# Side chain by side chain: an antibody Fv against peptidylprolyl isomerase

The target was a peptidylprolyl isomerase: MGVDLETISPGDGRTFPKKGQTCVVHYTGMLQNGRKFDSSRDRNKPFKFKIGRQEVIKGWEEGVAQMSLGQRAKLTCSPDVAYGATGHPGVIPPNATLIFDVELIRIE

The starting Fv, with VH and VL each numbered sequentially: VH: QVQLVQSGAEVKKPGASVKVSCKASGYSPLKNTINWMRQAPGQGLEWMGWISLNNGETTYADKFQGRVTFTLDTSISTAYMELSRLRSDDTAVYYCARAQQLLAWPLLGKWGQGTLVTVSS VL: DVVMTQSPLSLPVTLGQPASISCRSSQSLLDSRGVTNLHWYLQKPGQSPQLLIYLASNRAWGVPDRFSGSGSGTDFTLKISRVEAEDVGVYYCMQNVEEPITFGQGTKLEIK

Here is the predicted structure of the unmutated complex.
């Protein structure tokens, strides 16, 4: 299954994250029923991670790598690129498809 | 559903060792660890360290370095904590908990039921 | 080590009344990734700890909305808008911004 990427707002179409770079994003993560489980926008603080370092779920590793600088996109992550049959007890149910609204603000 | 089942209570004498098991069911495609905590009677929680279910890497809290060893038997999905040279103040309930990556640092979601270890002469 | 200080340590509450628990850390729990690594656990009598609030303000699955978490930096608060009998237990704040992972001393909530 994997990750499905739908553009909300286009990026520059040229600058893509490379392995080892720091991606600076705003995101909202939701269960398929629309329940938000986390958002950097609620904190007014962008989230940073190094792509290709397994700091985030596989759906983000694959999905954000396809995003260009400034792009805002909806990432739909099937369980196999998210938390699988195990889920994340207390937060993410087993076999959950996750929906992320992700904006790639900066690559460092 | 994720379950963590620990071995039964133990009574030990000072100077002995104890080995507590934690069977962790459920597959995770992400980095995940078994963390060990203990709770002395009437006291709070103390982190002892973790072992990676992915690659067996370990980290020990400084207080326990040299006395605690974590091991993993992947064939039966079981982590072990062995504490040596036991003292009476090691009497506590020992917990394992699975930490899985949520977009931030690993989060301790599910805890085992606890294993009482009593050290008395 | 990050020191986590809770107050009060003992919290007797009348059923139906609000309760508030403070947690202060010796350093900021905001990490370089923009995440606030403060979590709340409830240990009911005779049970292992269970996740209540994660990342300062998110309720875990199945946690009633009378529980809320707030705060940032070094000052955090857990509130219960109306205490019920099943809320009895010891509440712990916990940080995992850096190792060793550390817990507050615990706040024992009792019905008086």
């Amino acid at each position: 299954m994997g990750v499905d990427l739908e553009t909300i707002s286009p990026g520059d179409g040229r600058t893509f994250p490379k392995k080892g770079q720091t991606c600076v994003v705003h995101y909202t993560g939701m269960l398929q029923n629309g329940r938000k489980f986390d958002s950097s926008r609620d904190r007014n603080k962008p989230f940073k991670f190094k792509i290709g370092r397994q700091e985030v779920i596989k759906g983000w590793e694959e999905g954000v790598a396809q995003m260009s600088l400034g792009q805002r996109a909806k990432l739909t992550c099937s369980p196999d690129v998210a938390y699988g049959a195990t889920g994340h007890p207390g937060v993410i149910p087993p076999n959950a498809t996750l929906i992320f609204d992700v904006e790639l603000i900066r690559i460092e | 559903q994720v379950q963590l089942v620990q071995s039964g209570a133990e009574v030990k004498k000072p100077g002995a060792s104890v080995k507590v098991s934690c069977k962790a069911s459920g597959y995770s495609p992400l980095k995940n660890t078994i963390n060990w905590m203990r709770q002395a009677p009437g006291q709070g929680l103390e982190w002892m360290g973790w072992i990676s279910l992915n690659n067996g890497e370990t980290t020990y809290a400084d207080k326990f370095q040299g006395r605690v060893t974590f091991t993993l038997d992947t064939s039966i999905s079981t982590a072990y904590m062995e504490l040596s040279r036991l003292r009476s103040d090691d009497t506590a309930v020992y917990y394992c908990a699975r930490a899985q990556q949520l977009l931030a640092w690993p989060l301790l979601g599910k805890w085992g039921q606890g294993t009482l270890v009593t050290v008395s002469s | 080590d990050v020191v986590m200080t809770q107050s009060p340590l003992s919290l007797p509450v009348t059923l139906g009344q609000p309760a508030s628990i403070s947690c202060r850390s010796s350093q900021s729990l905001l990490d370089s990734r923009g995440v606030t690594n403060l979590h709340w656990y409830l240990q009911k009598p005779g049970q292992s700890p269970q996740l209540l609030i994660y990342l300062a303000s998110n309720r875990a699955w199945g946690v009633p909305d009378r529980f809320s978490g707030s705060g940032s930096g070094t000052d955090f608060t857990l509130k219960i808008s109306r205490v019920e009998a099943e809320d009895v237990g010891v509440y712990y704040c916990m940080q995992n911004v850096e190792e060793p992972i550390t817990f507050g001393q615990g706040t024992k909530l009792e019905i008086k």

Nothing was measured at the bench: every structure and every verdict on a change came from computer prediction.

## 1. VH Leu103Ile and VL Ala60His

We begin with two changes made together, VH Leu103Ile in CDR-H3 and VL Ala60His in CDR-L2. The leucine sat among the target's Tyr27, Phe47, Val56 and Trp60, and the alanine rested against target Gly90.

This mutant was predicted to weaken binding greatly, so the starting design remained the current lead. No reliable bound arrangement emerged. Isoleucine branches closer to the backbone than leucine and may have fitted that largely aromatic pocket poorly, although the bulky histidine could also have been responsible.

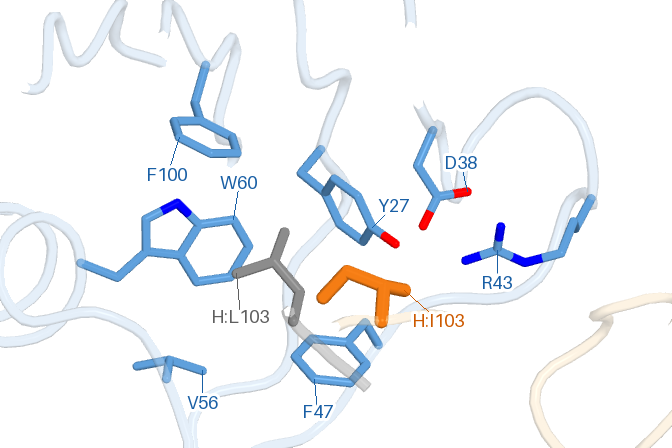
VH Leu103Ile, with the old side chain in gray, the new one in orange, and target residues including Tyr27, Phe47, Val56 and Trp60 in blue. Only one of the repeated predictions is pictured each time, with dashes for its possible hydrogen bonds; the text counts only contacts that most of the models share.

## 2. VH Leu103Ser and VL Ala60Glu

The same pocket-filling leucine and the same alanine beside target Gly90 changed next, through VH Leu103Ser and VL Ala60Glu.

Predicted binding was much weaker, and the Fv could not be placed with confidence. A small, polar serine would leave a greasy pocket underfilled, while glutamate would bring charge to a close contact. Either might explain the loss.

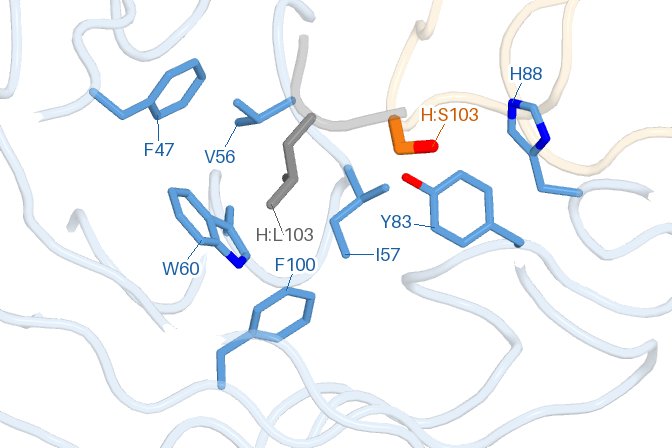
VH Leu103Ser, laid onto the earlier design's pose, near target Phe47, Val56, Ile57 and Trp60.

## 3. VH Leu107Val

Further along CDR-H3, VH Leu107Val shortened a side chain that leaned on target His88.

The change was predicted to weaken binding. Valine still reached His88, so the contact survived, but with one carbon fewer it probably covered the ring less well.

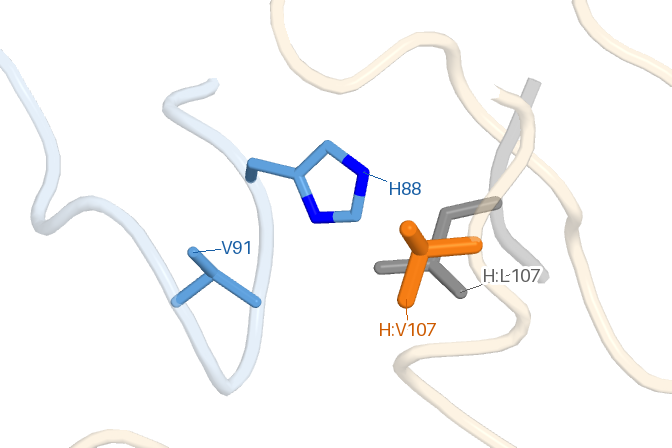
VH Leu107Val beside target His88 and Val91.

## 4. VH Gly26His

Now over to CDR-H1, where VH Gly26His added a side chain at a position that only grazed target Thr86.

Modelled binding weakened. The histidine likewise did little more than graze Thr86, so the loop may have given up glycine's backbone freedom for nothing in return.

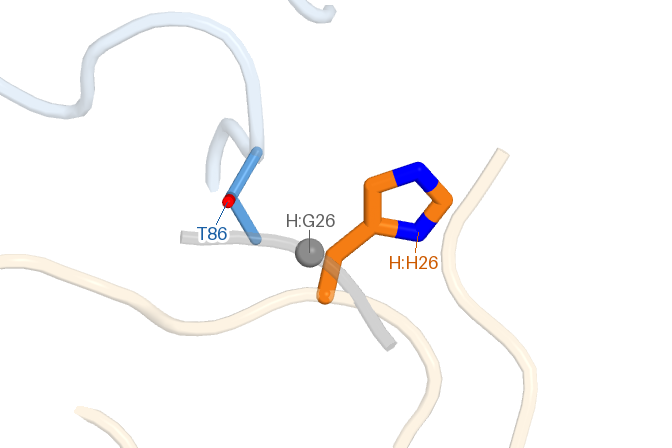
VH Gly26His near target Thr86.

## 5. VH Gln100Glu and VL Arg33Tyr

This mutant paired VH Gln100Glu in CDR-H3 with VL Arg33Tyr in CDR-L1. The glutamine hydrogen-bonded to the backbone of target Gly87 and lay against target His88, to which its own backbone also bonded. The arginine rested on target Phe47 and shared a backbone hydrogen bond with target Lys48.

Together they were predicted to weaken binding severely, leaving no trustworthy complex to inspect. Charged glutamate cannot donate a hydrogen bond as glutamine does, and tyrosine is stiffer than arginine, but we cannot tell which mattered.

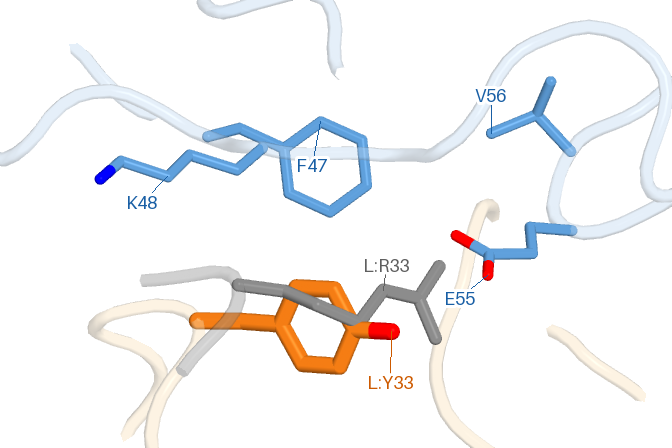
VL Arg33Tyr with target Phe47, Lys48, Glu55 and Val56.

## 6. VH Tyr27Phe and VL Asn58Ser

VH Tyr27Phe removed a hydroxyl from a CDR-H1 residue whose backbone hydrogen-bonded to target Thr86. Alongside it, VL Asn58Ser shortened a CDR-L2 residue that brushed target Phe37 and Asp38.

The prediction was weaker binding. Both the backbone bond and the glancing contacts persisted, so the contacts did not explain this result.

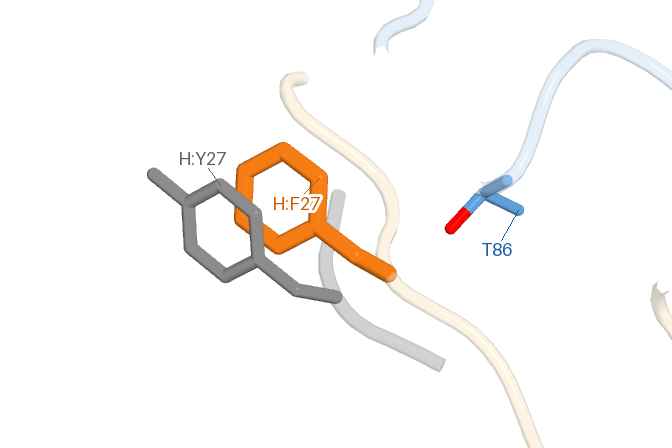
VH Tyr27Phe next to target Thr86.

## 7. VH Ser28Leu

One step along CDR-H1, VH Ser28Leu replaced a serine that scarcely met target Thr86.

Binding was predicted to weaken. Notice that the leucine did settle against Thr86, so an added contact was no guarantee of a gain. Perhaps this spot suited a small, polar residue better than a greasy one.

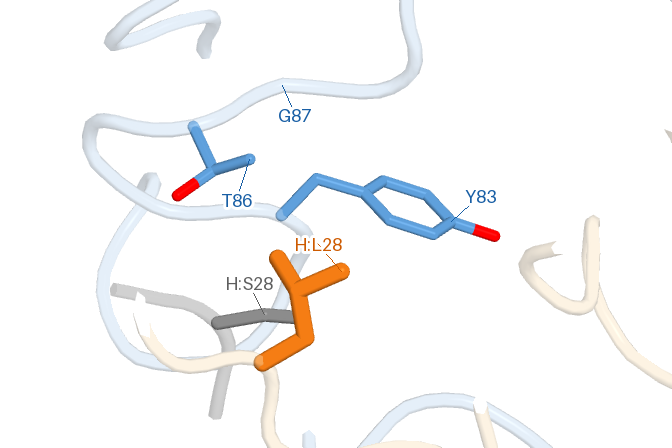
VH Ser28Leu with target Tyr83, Thr86 and Gly87.

## 8. VH Leu102Phe

Back in CDR-H3, VH Leu102Phe put a ring where leucine had nestled among target Phe37, His88, Val91 and Ile92.

This was predicted to strengthen binding, and the mutant became the current lead. The phenylalanine pressed against Phe37 and His88. Elsewhere, VL Asn58 gained a hydrogen bond to target Asp38, while VH Lys110 eased away from target Pro89. A flat ring plausibly suited those aromatic neighbours, and a small shift in the Fv's seating may have helped.

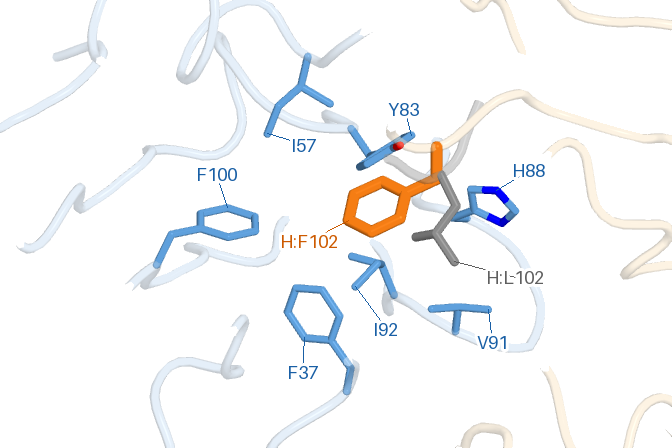
VH Leu102Phe among target residues including Phe37, His88, Val91 and Ile92.

## 9. VH Leu103Ala

Next door, VH Leu103Ala trimmed the leucine that, in the current lead, touched the target's Tyr27, Val56 and Trp60.

Predicted binding weakened sharply, and no dependable placement was found. This time the position changed alone, so we can assign the loss to it. A methyl group was probably too small to fill the pocket.

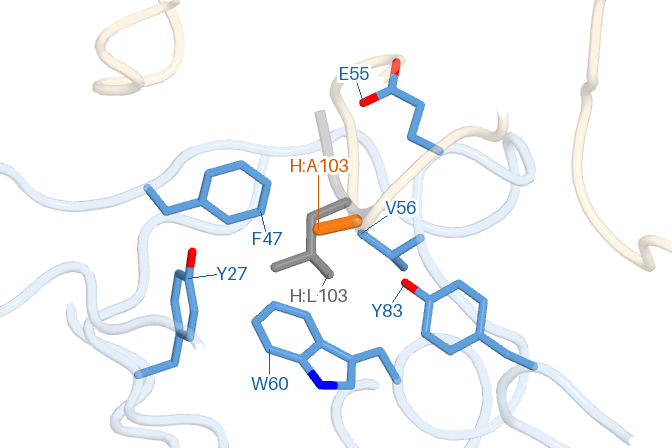
VH Leu103Ala with target residues including Tyr27, Phe47, Val56 and Trp60.

## 10. VH Tyr27His and VL Asn58Arg

Here VH Tyr27His came with VL Asn58Arg. The tyrosine's backbone was hydrogen-bonded to target Thr86, and the asparagine to target Asp38.

The pair was predicted to weaken binding. Histidine kept the backbone bond, while arginine traded the Asp38 bond for a salt bridge with target Asp42 and came close to the positive target Lys36. VH Lys110 and VL Ala60 gained contacts with target Pro89 and Gly90, but VL Leu30 lost its packing against target Lys45, and VL Arg33 its backbone bond to target Lys48. Charge repulsion and lost bonds may have outweighed the gains, though the missing tyrosine could also have contributed.

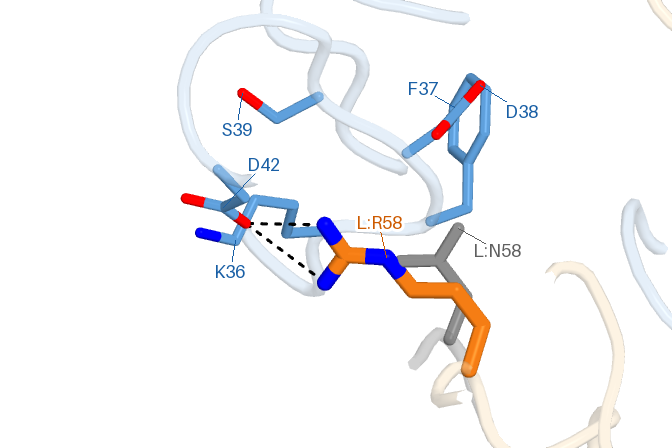
VL Asn58Arg near target Lys36, Phe37, Asp38, Ser39 and Asp42.

## 11. VH Tyr27Leu and VL Leu30Tyr

VH Tyr27Leu replaced that same tyrosine at target Thr86, while VL Leu30Tyr enlarged a CDR-L1 residue lying against target Lys45.

Much weaker binding was predicted. The new leucine lost the backbone bond to Thr86, and the new tyrosine stayed on Lys45. Backbone bonds appeared from VH Ala104 to target Glu55 and from VL Ala60 to target Arg35, and VH Lys110 met target Pro89, but these did not compensate. VH Tyr27 may have helped shape its loop, though it was never changed alone.

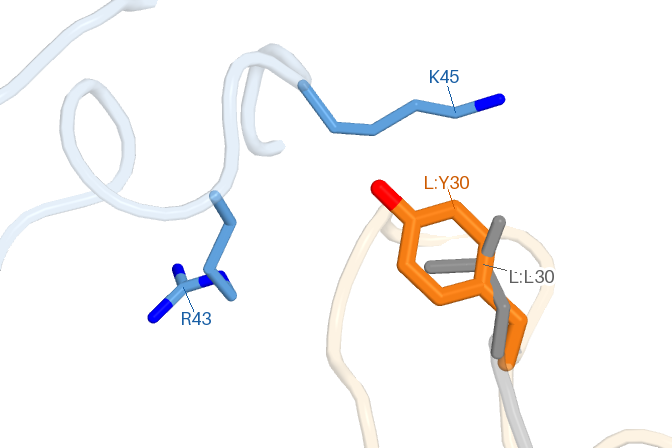
VL Leu30Tyr beside target Arg43 and Lys45.

## 12. VH Gln101Lys and VH Lys110Tyr

Both VH Gln101Lys and VH Lys110Tyr fell in CDR-H3. The glutamine skimmed target Glu55, Tyr83 and His88, and the lysine only just reached target Pro89.

These changes were predicted to weaken binding. Yet the new lysine hydrogen-bonded to the backbone of target Gln54, and the tyrosine lay against Pro89. Those contacts offered no clear reason for the loss.

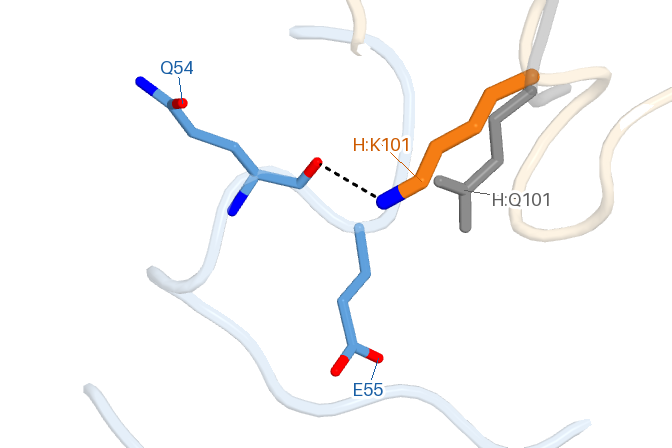
VH Gln101Lys with target Gln54 and Glu55.

## 13. VH Gln100Met and VH Trp105Phe

Staying in CDR-H3, we come to VH Gln100Met with VH Trp105Phe. The glutamine still bonded to target Gly87 and His88, whereas the tryptophan made only faint contact with target Asp38.

Predicted binding strengthened, and this mutant took over as the current lead. Methionine gave up the Gly87 bond, kept the backbone bond to His88, and lay across both His88 and target Thr86. The phenylalanine had no lasting contact with the target. Flexible, nonpolar packing may have repaid the lost bond, or the smaller ring may have eased the loop's fit.

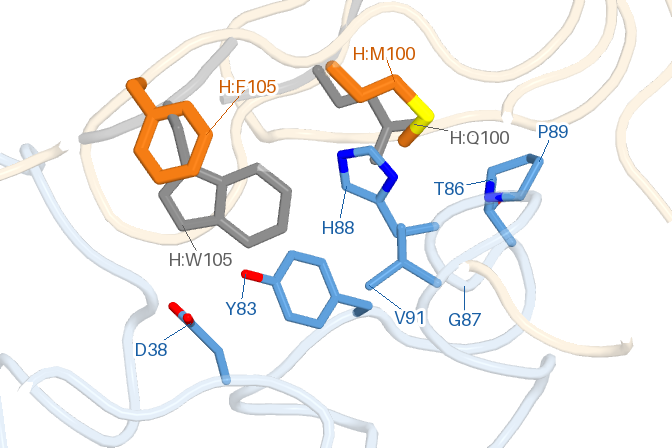
VH Gln100Met and VH Trp105Phe with target residues including Asp38, Thr86, Gly87 and His88.

## 14. VH Phe102Leu

VH Phe102Leu restored the original residue at a position where the ring now touched target Phe37, Asp38, His88, Val91 and Ile92.

The reversal was predicted to weaken binding greatly. Leucine kept most of those neighbours and added target Tyr83, while VH Leu30 picked up target Ile57. However, Asp38 lost both its contact with this position and its hydrogen bond with VL Asn58. The ring may therefore have supported the interface around Asp38.

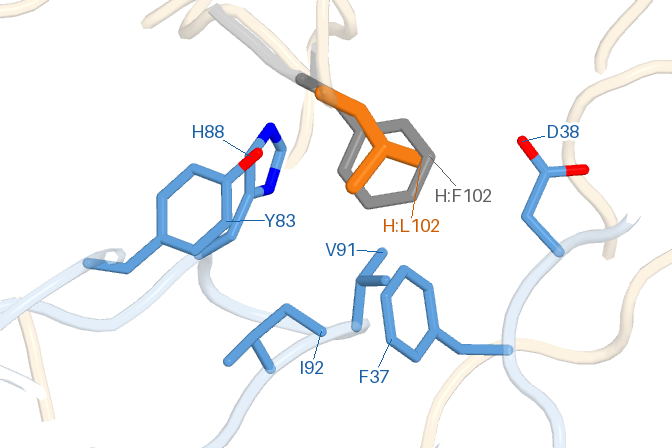
VH Phe102Leu among target Phe37, Asp38, Tyr83, His88, Val91 and Ile92.

## 15. VH Phe102Leu and VL Leu30Val

VH Phe102Leu took the same ring out of the same patch, now together with VL Leu30Val, where the leucine lightly brushed target Lys45.

Against the current lead, modelled binding was weaker. Valine stayed at the fringe of Lys45, and VL Tyr54 gained packing against target Phe37. Again, target Asp38 lost its contact with VH position 102 and its bond with VL Asn58, which fitted the proposed role of the ring. The drop was smaller than with the reversal alone, for reasons the valine's own contacts did not reveal.

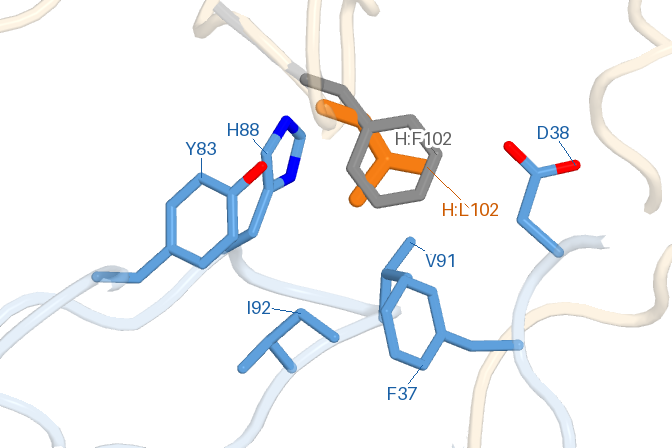
VH Phe102Leu in the double mutant, with target Phe37, Asp38, Tyr83, His88, Val91 and Ile92.

## 16. VH Ser28Arg

In CDR-H1, VH Ser28Arg put a long, charged side chain in place of the serine at the edge of target Thr86.

A large weakening of binding was predicted. Arginine found no stable partner on the target, although VL Trp61 gained a contact with target Pro94. As with leucine here, a larger residue may have disturbed the loop, but the contacts did not account for so big a loss.

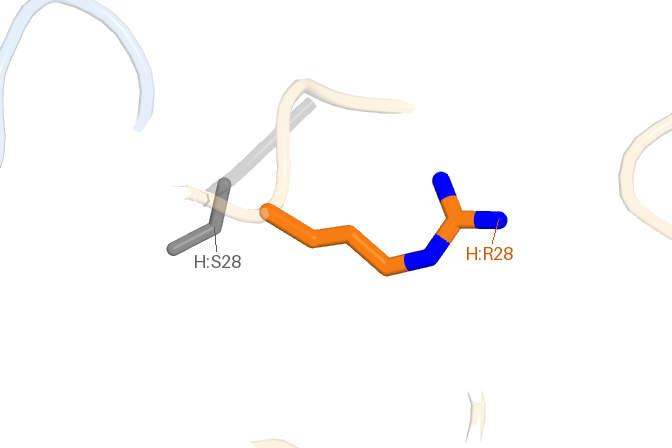
VH Ser28Arg, with no target residue near enough to be drawn.

## 17. VH Leu108Ile

VH Leu108Ile moved the branch point of a CDR-H3 side chain that had no consistent contact with the target.

It was predicted to strengthen binding, making this mutant the current lead. Isoleucine made no consistent contact either, so any benefit was presumably indirect, perhaps through steadying the loop.

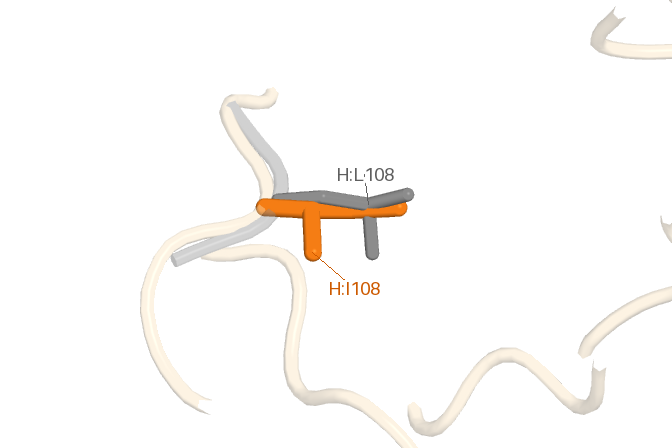
VH Leu108Ile, with no target residue close enough to appear.

## What the predictions favored

That last mutant was the best overall, with far stronger predicted binding than the start and a confidently modelled interface. It carried VH Gln100Met, Leu102Phe, Trp105Phe and Leu108Ile, all in CDR-H3.

Its sequence was: VH: QVQLVQSGAEVKKPGASVKVSCKASGYSPLKNTINWMRQAPGQGLEWMGWISLNNGETTYADKFQGRVTFTLDTSISTAYMELSRLRSDDTAVYYCARAMQFLAFPLIGKWGQGTLVTVSS VL: DVVMTQSPLSLPVTLGQPASISCRSSQSLLDSRGVTNLHWYLQKPGQSPQLLIYLASNRAWGVPDRFSGSGSGTDFTLKISRVEAEDVGVYYCMQNVEEPITFGQGTKLEIK

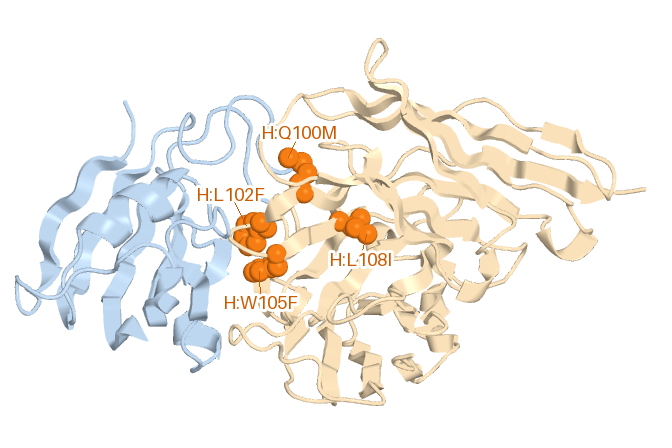
The whole final complex, with the target in pale blue, the Fv in pale orange, and the side chains that differ from the start as orange spheres.

So what did this target want? Above all, the predictions favored a hydrophobic CDR-H3. That meant leucine at VH 103 for the pocket lined by target Tyr27, Phe47 and Trp60, and an aromatic ring at VH 102 against target Phe37, Asp38 and His88. Beside that histidine, they preferred leucine to valine at VH 107, and methionine at VH 100, at least when paired with phenylalanine at VH 105. Away from direct contact, they favored isoleucine at VH 108.

Around this core, the best model kept hydrogen bonds from VH Tyr27 to target Thr86, and from VL Arg33, Tyr54, Asn58 and Trp61 to target Lys48, Phe37, Asp38 and Gly90, respectively. Most involved backbone atoms, so preserving loop shape probably mattered.

The predictions argued against shrinking the hydrophobic anchors and against enlarging VH Gly26 or Ser28. Mutants that replaced VH Tyr27 or introduced a charged residue also fared worse, though mostly with a second change present. Finally, new contacts at the rim often came with weaker predicted binding, so the fit of the core appeared to be the better guide.